# Nanobody designs against an alphaproteobacterial arsenate reductase

Target, arsenate reductase from Alphaproteobacteria: MVLYGLKTCDTCRKALKALNADFVDVRADGVPQEVLAEAQAHFGDRLLNTRSTTWREMDEAARQGAPLDLIAAHPTLMKRPLIVDGDQMYLGWDKATQAALGA

Starting nanobody, numbered sequentially along the chain: DVQLVESGGGLVNPGGSLRLSCAASGRTSNFIASGWFRQAPGKEREFVVAIFNDGGEDDAVSLEGRFTISRDNAKNTVYLQINSLRPEDTAVYYCASRSKETDDDAEYEGAYEYWGQGTLVTVSS

The two are predicted to dock like this:
């Protein structure tokens, strides 16, 4: 089980405390392209966080790229946490995700 | 009613070390995180390091671990230890803290509610 997120994200910190997951800091290490592509297939438009500070600080031209290209260039645009457990993927830390993972 | 006061800035030689203090007063028991930012002349304020209420830490990757945060809860004081000082570390250093949870990237200054007035660190060239 791998959790992709940020140390400064309180939701990621809560999830890490509840799970026995390996942590990947997406700012430092990014997200593997295969993982991003699979996440896009699972979550679609949910994956790109247009409410983030990263999005708000981008200029208009920078926002015009494809979502996966934007996240690859700016990993903090990805909604967090992204949790990968074998063939299963979860996005965020809502009650449904917590229940599914036994938290 | 929350106030943060930085101290410990000054002139230092390259390769030297310095410890900054941030004394907090007012309602501090609900802080989720406290940290340090800096602003070099002509640049935007940037994140340095933070400590969370659970004891975890996060530091800016570009600073290569030269900046260490610690906390003394009895004194309501957070410290920044700066090692191997370089001329590019010259900046005004700000203490910041927050009580609101966020699922955003709290390396951005907009996540922090309370700010000190800053203390100047000058590294000679």
């Amino acid at each position: 089980m791998v959790l992709y997120g940020l140390k400064t994200c309180d939701t990621c910190r809560k999830a890490l405390k509840a799970l026995n997951a390996d942590f990947v800091d997406v700012r430092a290490d990014g997200v593997p392209q295969e993982v991003l592509a699979e996440a896009q297939a699972h979550f679609g438009d949910r994956l790109l966080n247009t409410r983030s500070t990263t999005w708000r600080e981008m200029d208009e031209a920078a926002r015009q790229g494809a979502p996966l290209d934007l996240i690859a260039a700016h990993p903090t645009l990805m909604k967090r946490p992204l949790i990968v457990d074998g063939d299963q993927m979860y996005l965020g830390w809502d009650k449904a995700t917590q229940a599914a993972l036994g938290a | 009613d929350v106030q943060l006061v930085e101290s410990g800035g000054g002139l230092v030689n390259p390769g030297g070390s310095l410890r900054l203090s941030c004394a907090a007063s007012g309602r501090t028991s609900n802080f989720i995180a406290s940290g340090w930012f800096r602003q070099a002349p002509g640049k935007e304020r940037e994140f340095v390091v933070a400590i969370f209420n659970d004891g975890g830490e996060d530091d800016a990757v570009s600073l290569e671990g030269r900046f260490t945060i610690s906390r003394d809860n009895a004194k309501n004081t957070v410290y920044l230890q700066i090692n191997s000082l370089r001329p590019e570390d010259t900046a005004v250093y700000y203490c910041a803290s927050r009580s609101k949870e966020t699922d955003d990237d709290a390396e951005y200054e907009g996540a922090y509610e309370y700010w000190g007035q800053g203390t100047l660190v000058t590294v000679s060239s």

All structures and outcomes described here were predicted by computation, and none was measured.

## D105E

Swapping D105 for glutamate in the binder's CDR3 weakened the modelled interaction relative to the parent, meaning the best design up to that point. The aspartate had rested against target L6, hydrogen-bonded to T8 and formed a salt bridge with R27. With glutamate, the complex could not be placed reliably. The charge was unchanged, which suggests that one extra methylene was too much for a site that holds the carboxylate between T8 and R27.

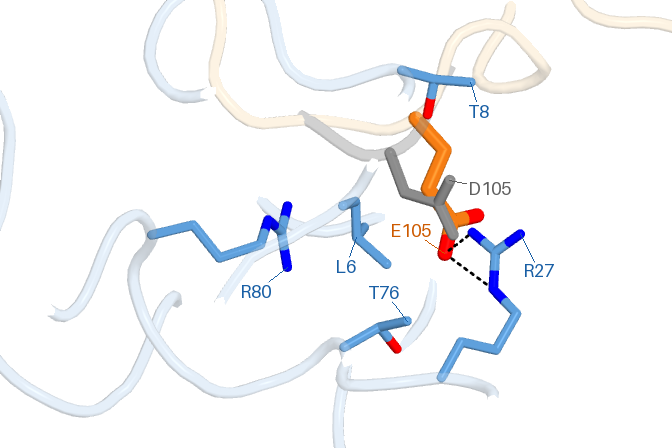
D105E beside target L6, T8, R27, T76 and R80, with the old side chain in gray, the new one in orange and target residues in blue. In every panel, a dashed line is a polar contact in that particular model; the description keeps to bonds found in a majority of the models.

## G56T, R98N and E107Q

The modelled interaction got weaker with G56T in CDR2 plus R98N and E107Q in CDR3. In the parent, G56 only grazed target R13, while R98 formed a salt bridge with target D10 and E107 formed one with target R27. The design had no dependable binding geometry, so its new contacts were unknown. Removing both charges at once may have been costly, but the lost flexibility of glycine could also have mattered.

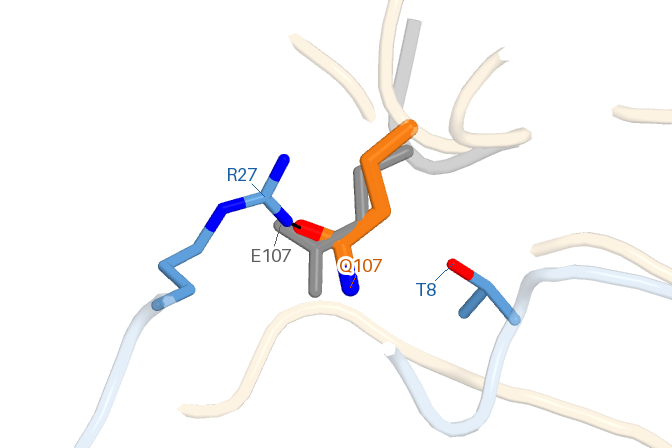
E107Q with target T8 and R27.

## F52L, E57P and Y108W

Combining F52L and E57P in CDR2 with Y108W in CDR3 also gave a weaker modelled interaction. Binder F52 had lain against target T8 and R13, binder E57 had brushed target K7, and binder Y108 had leaned on target T53. The prediction settled on no clear arrangement for the variant. A smaller hydrophobic group, a stiffer backbone and a larger ring arrived together, and their effects could not be separated.

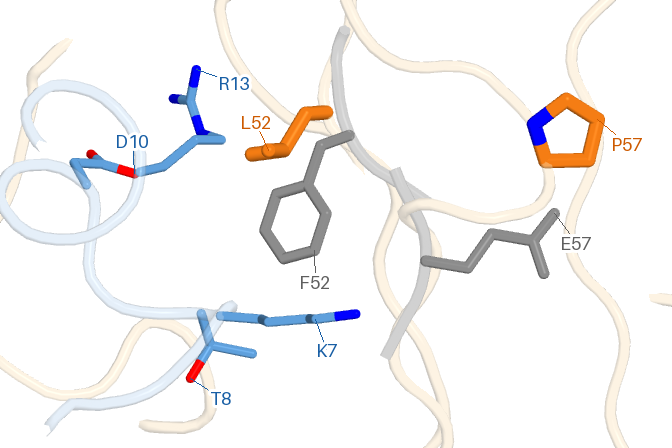
F52L and E57P near target K7, T8, D10 and R13.

## E101W

On its own, the CDR3 swap E101W made the modelled interaction weaker. The glutamate had sat against target D10 and paired with the positive charge of target K14. Tryptophan cannot form that salt bridge and needs much more room. With the variant's placement uncertain, either the missing charge or the bulky ring could have been responsible.

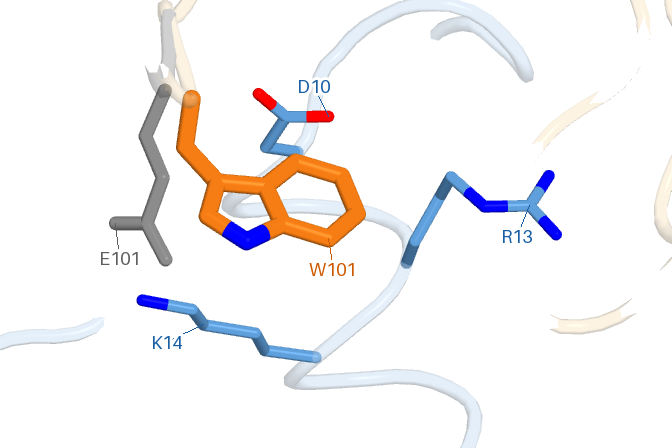
E101W near target D10, R13 and K14, with the variant laid onto the parent's pose.

## F52L, D54E and E107Q

A design carrying F52L, D54E and E107Q had a weaker modelled interaction than the parent. Binder F52 and D54 had both engaged target R13, one by close contact and the other by a salt bridge, while binder E107 had paired with target R27. The swaps thus altered the partners of both arginines, which may explain why no reliable complex emerged. The starting nanobody remained the parent.

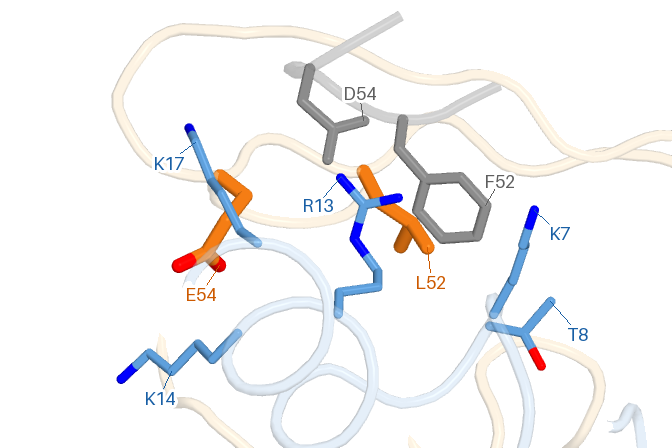
F52L and D54E with target K7, T8, R13, K14 and K17.

## Y108D and G110Q

The modelled interaction got stronger with the CDR3 swaps Y108D and G110Q, and both were carried forward. Binder Y108 had rested on target T53, whereas the aspartate made no lasting contact in this model. Binder position 110 went the other way: glycine had offered the target nothing consistent, but glutamine reached T53 and hydrogen-bonded to target E57.

Nearby, binder D104 lost its close contact with T53 and its hydrogen bond to that residue's backbone. Binder A106 now bonded to target T8 backbone to backbone. A longer polar side chain at 110 plausibly suited this polar helix, although neither swap was tested alone.

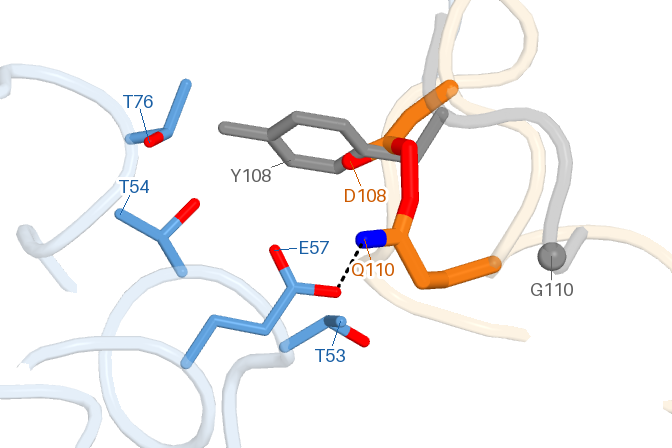
Y108D and G110Q beside target T53, T54, E57 and T76.

## G56R and D58Y

With G56R and D58Y in CDR2, the modelled interaction stayed about the same, and the parent was kept. Arginine at binder position 56 skimmed target R13 much as glycine had. Tyrosine at 58 retained the aspartate's contact with target T8, extended it to K7 and hydrogen-bonded to R13.

Elsewhere, binder Q110 slipped off target T53, and the framework residue E44 came close to the like charge of target E57. These changes may have offset the tyrosine's added contacts.

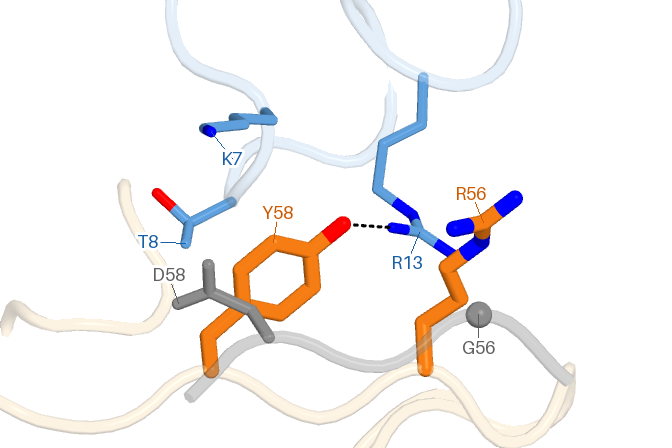
D58Y and G56R with target K7, T8 and R13.

## R98E and E101Y

Pairing R98E with E101Y in CDR3 made the modelled interaction much weaker. In the parent, binder R98 formed a salt bridge with target D10 and binder E101 formed one with target K14. The swaps ruled out both, and the variant found no trustworthy position on the target. Likely liabilities were an acid where it could repel D10 and, once again, a large aromatic ring at 101.

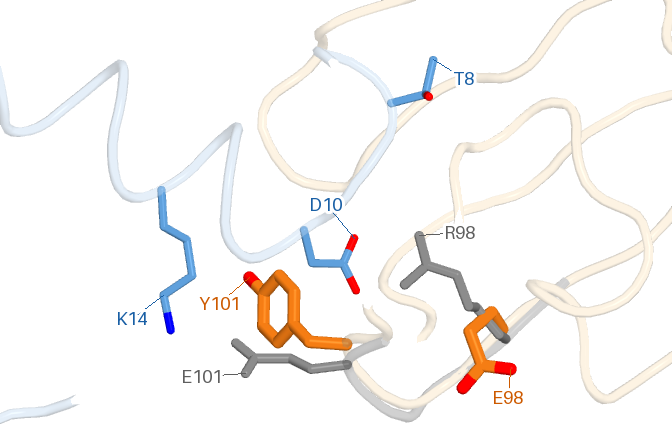
E101Y and R98E near target T8, D10 and K14, with the variant laid onto the parent's pose.

## A33H

The single CDR1 swap A33H strengthened the modelled interaction and became part of the parent. Alanine had made no consistent contact, but histidine was long enough to hydrogen-bond to target D10, and an imidazole is a natural donor to a carboxylate. Binder I32 also settled against D10, and binder D54 gained a backbone hydrogen bond with target K17.

The gain came even though binder R98 lost its salt bridge to D10, Q110 left target T53 and binder E44 approached target E57. Histidine appeared to take over from arginine as the partner of D10.

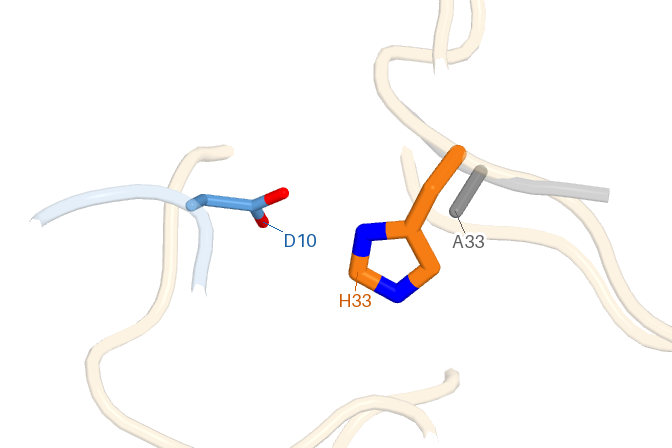
A33H with target D10.

## F52L

Tested alone, F52L in CDR2 left the modelled interaction weaker. Leucine touched target T8 and R13 just as phenylalanine had, so the direct contacts did not explain the result. The differences lay around it. Binder H33 pressed closer to target D10, but binder I32 left D10, D54 lost its backbone hydrogen bond with target K17, and T102 lost a main-chain bond with target T11. The smaller side chain may have let the neighbouring loops shift unfavorably in this parent.

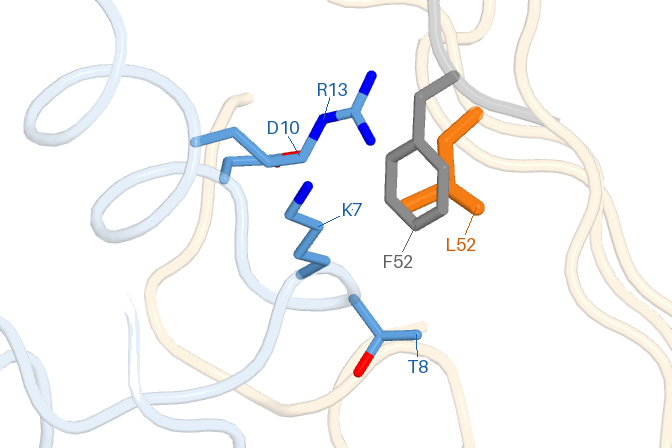
F52L among target K7, T8, D10 and R13.

## H33F, E101I and D103N

The modelled interaction became far weaker when H33F in CDR1 was combined with E101I and D103N in CDR3. Phenylalanine lay against target D10 but could not supply the histidine's hydrogen bond. Isoleucine at binder position 101 kept none of the glutamate's contacts with target D10 and K14. Asparagine at 103 rested on target T11, where aspartate had made only glancing contact with C9, T11 and R80.

CDR3 also seemed to slip along the target. Binder T102 lost its main-chain bonds to D10 and T11, binder D104 bonded to D10 instead, and binder R98 came near the like charge of target R51. No single swap could be blamed for this rearrangement.

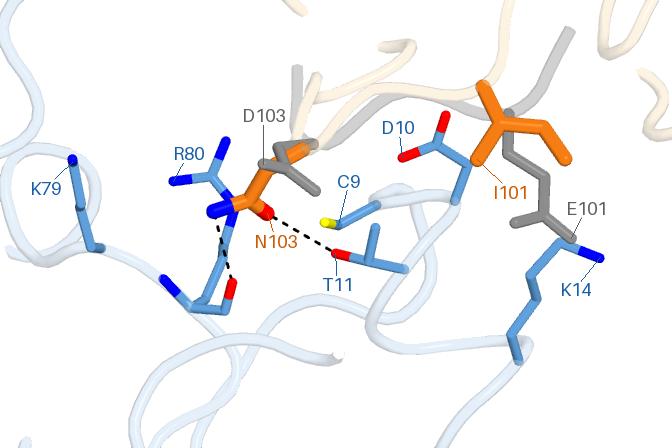
D103N and E101I near target C9, D10, T11, K14, K79 and R80.

## E101I, T102S and E107Q

Together, the CDR3 swaps E101I, T102S and E107Q produced a stronger modelled interaction, and all three were kept. This time binder I101 stayed against target D10 and K14, giving up only the salt bridge. S102 preserved the threonine's backbone bonds to target D10 and T11 and added further hydrogen bonding with T11. Q107 still lay along target R27, without the ion pair.

In CDR2, binder D58 gained a salt bridge with target K7 and contact with T8. Binder D59 lost its salt bridge to target R13, V61 left T8, and D54 lost its backbone bond with K17. The credit could not be divided, but the charges at 101 and 107 were evidently dispensable here. That made bulk the likelier problem with the earlier aromatics at 101.

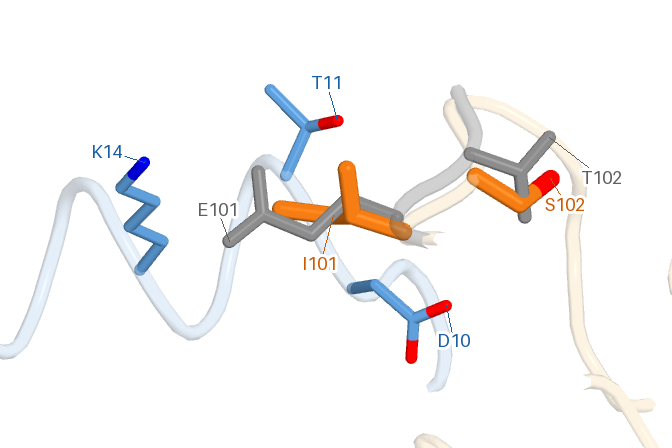
T102S and E101I with target D10, T11 and K14.

## I32E, F52S and A106Q

A much weaker modelled interaction followed from I32E in CDR1, F52S in CDR2 and A106Q in CDR3. Binder I32 had touched target D10, F52 had covered target T8 and R13, and A106 had fitted against T8 while bonding to its backbone. The variant could not be positioned with any certainty. Glutamate may have repelled D10, serine may have left a gap, and glutamine may have crowded T8.

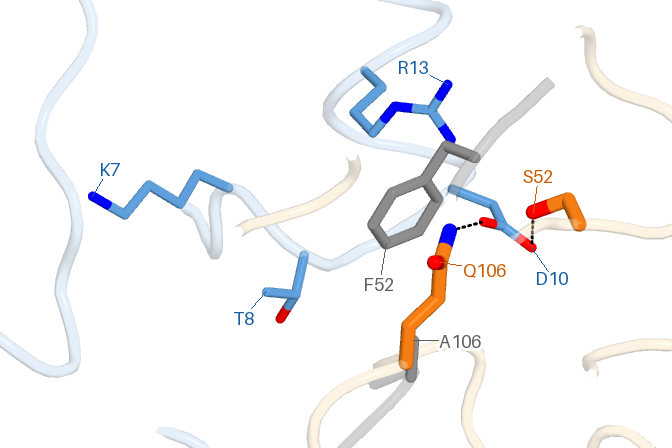
A106Q and F52S near target K7, T8, D10 and R13.

## I32S and F52L

I32S in CDR1 and F52L in CDR2 made the modelled interaction stronger, and the pair was carried forward. Serine only brushed target D10, where isoleucine had made full contact, and leucine again matched the phenylalanine's contacts with target T8 and R13. Binder N53 moved against D10 and formed a backbone hydrogen bond with it, while binder D54 closed in on R13. In exchange, binder S102 lost its bonds to D10 and I101 left target K14.

Smaller side chains may have let CDR2 sit closer. F52L alone had been unfavorable in an earlier parent, so its effect apparently depended on its surroundings, whether S32, the intervening CDR3 swaps or both.

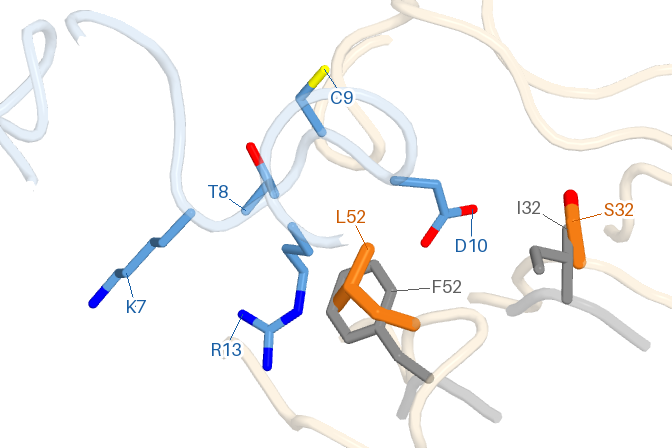
F52L and I32S with target K7, T8, C9, D10 and R13.

## D104S and D105H

The CDR3 swaps D104S and D105H sharply weakened the modelled interaction. Binder D104 had by then formed a salt bridge with target R51, and D105 still contacted target L6, T8 and R27. No credible complex was obtained without them. Losing adjacent acids that each faced an arginine was a plausible cause, and histidine, like glutamate before it, may have been too large at 105.

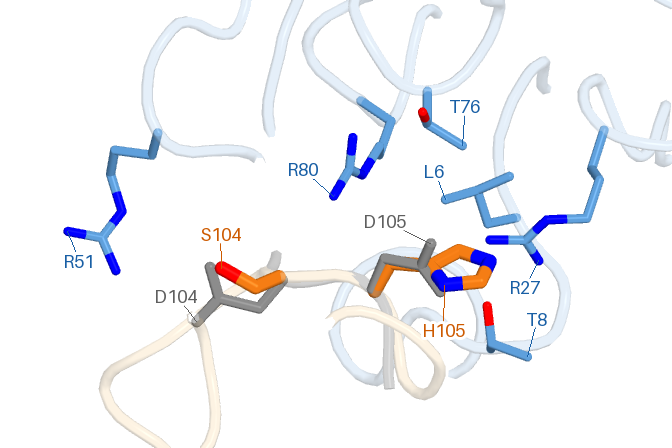
D105H and D104S near target L6, T8, R27, R51, T76 and R80, with the variant laid onto the parent's pose.

## D103I and Q107E

With D103I and Q107E in CDR3, the modelled interaction got far weaker. Binder D103 had made backbone hydrogen bonds with target T11 and R80, and Q107 had lain against target T8 and R27. The variant's binding geometry was unresolved. Glutamate at 107 had been accommodated in earlier parents, so suspicion fell more on the branched, nonpolar isoleucine at a polar site, though it was not tested separately.

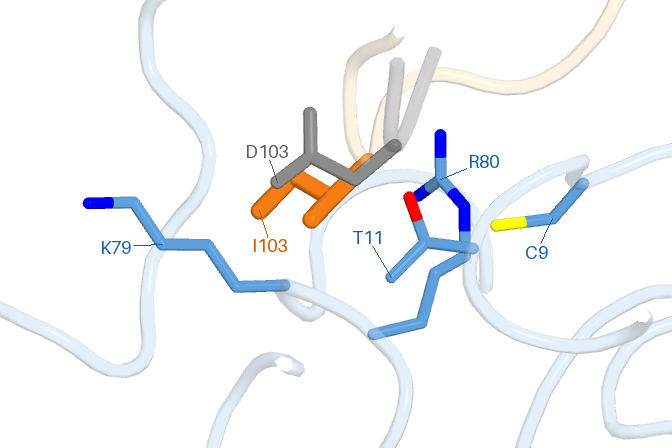
D103I with target C9, T11, K79 and R80.

## L52M, S102P and A106M

The modelled interaction weakened greatly with L52M in CDR2 plus S102P and A106M in CDR3. Methionine at binder position 52 kept target R13 but traded T8 for D10 and K14. Methionine at 106 retained the alanine's contacts with T8 and also reached D10. Proline at 102, which has no backbone NH to donate, lost the serine's hydrogen bonds to target T11 and merely grazed D10 and T11.

Binder N53 left D10 and D54 loosened from R13. New salt bridges from binder D59 to target R13 and K17 did not compensate. The broken backbone pairing was a likely contributor, but the methionines may also have displaced the loops.

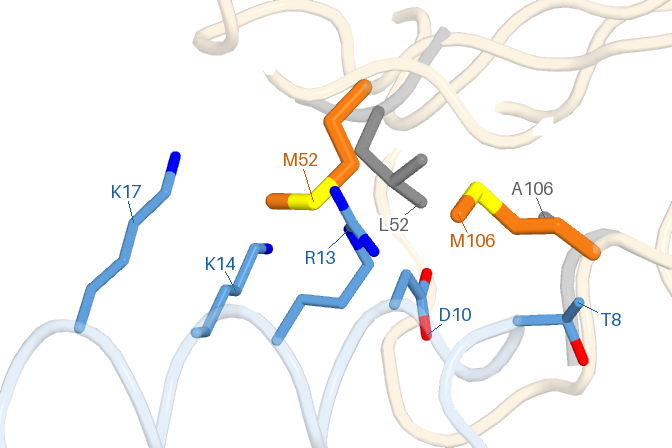
L52M and A106M near target T8, D10, R13, K14 and K17, with the parent laid onto the new pose.

## The final design

The best design overall was the one that added I32S and F52L. It differed from the start by I32S, A33H, F52L, E101I, T102S, E107Q, Y108D and G110Q. Its modelled interaction was far stronger than the starting nanobody's, and its interface was predicted with confidence.

Final nanobody: DVQLVESGGGLVNPGGSLRLSCAASGRTSNFSHSGWFRQAPGKEREFVVAILNDGGEDDAVSLEGRFTISRDNAKNTVYLQINSLRPEDTAVYYCASRSKISDDDAQDEQAYEYWGQGTLVTVSS

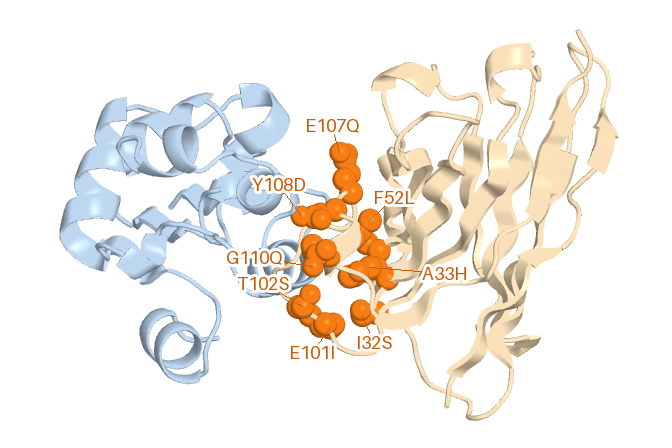
The whole final complex, with the target in pale blue, the binder in pale orange and the side chains that differ from the start as orange spheres.

## What this target wants from a binder

The predictions favored a binder that gripped the target from L6 to T11, with CDR3 pairing against its backbone. Small residues served there: S102 bonded to target T11, and A106 to target T8. Target D10 was best met by a hydrogen-bond donor, binder H33, supported by N53 and the compact hydrophobic I101. Target T8 and R13 took a hydrophobic residue at binder position 52, with leucine or phenylalanine preferred according to the surrounding swaps.

Around this core, the predictions favored aspartates facing the target's basic residues. Binder D54 paired with R13 and K17, D58 with K7, D104 with R51 and D105 with R27, while D103 made backbone hydrogen bonds with T11 and R80. Not every ion pair was needed, since neutral Q107 sufficed beside R27. Polar residues suited the edge, where binder D108 ultimately hydrogen-bonded to target T53 and Q110 to target R56. Binder E44 remained near the like charge of target E57 and was never varied.

The clearest things to avoid, each predicted from a single swap, were lengthening binder D105 and placing tryptophan at 101. Designs with several swaps gave less certain warnings against an acid at 32 or 98, phenylalanine at 33, serine at 52, proline at 102, larger residues at 106 and replacing the aspartates at 103 and 104.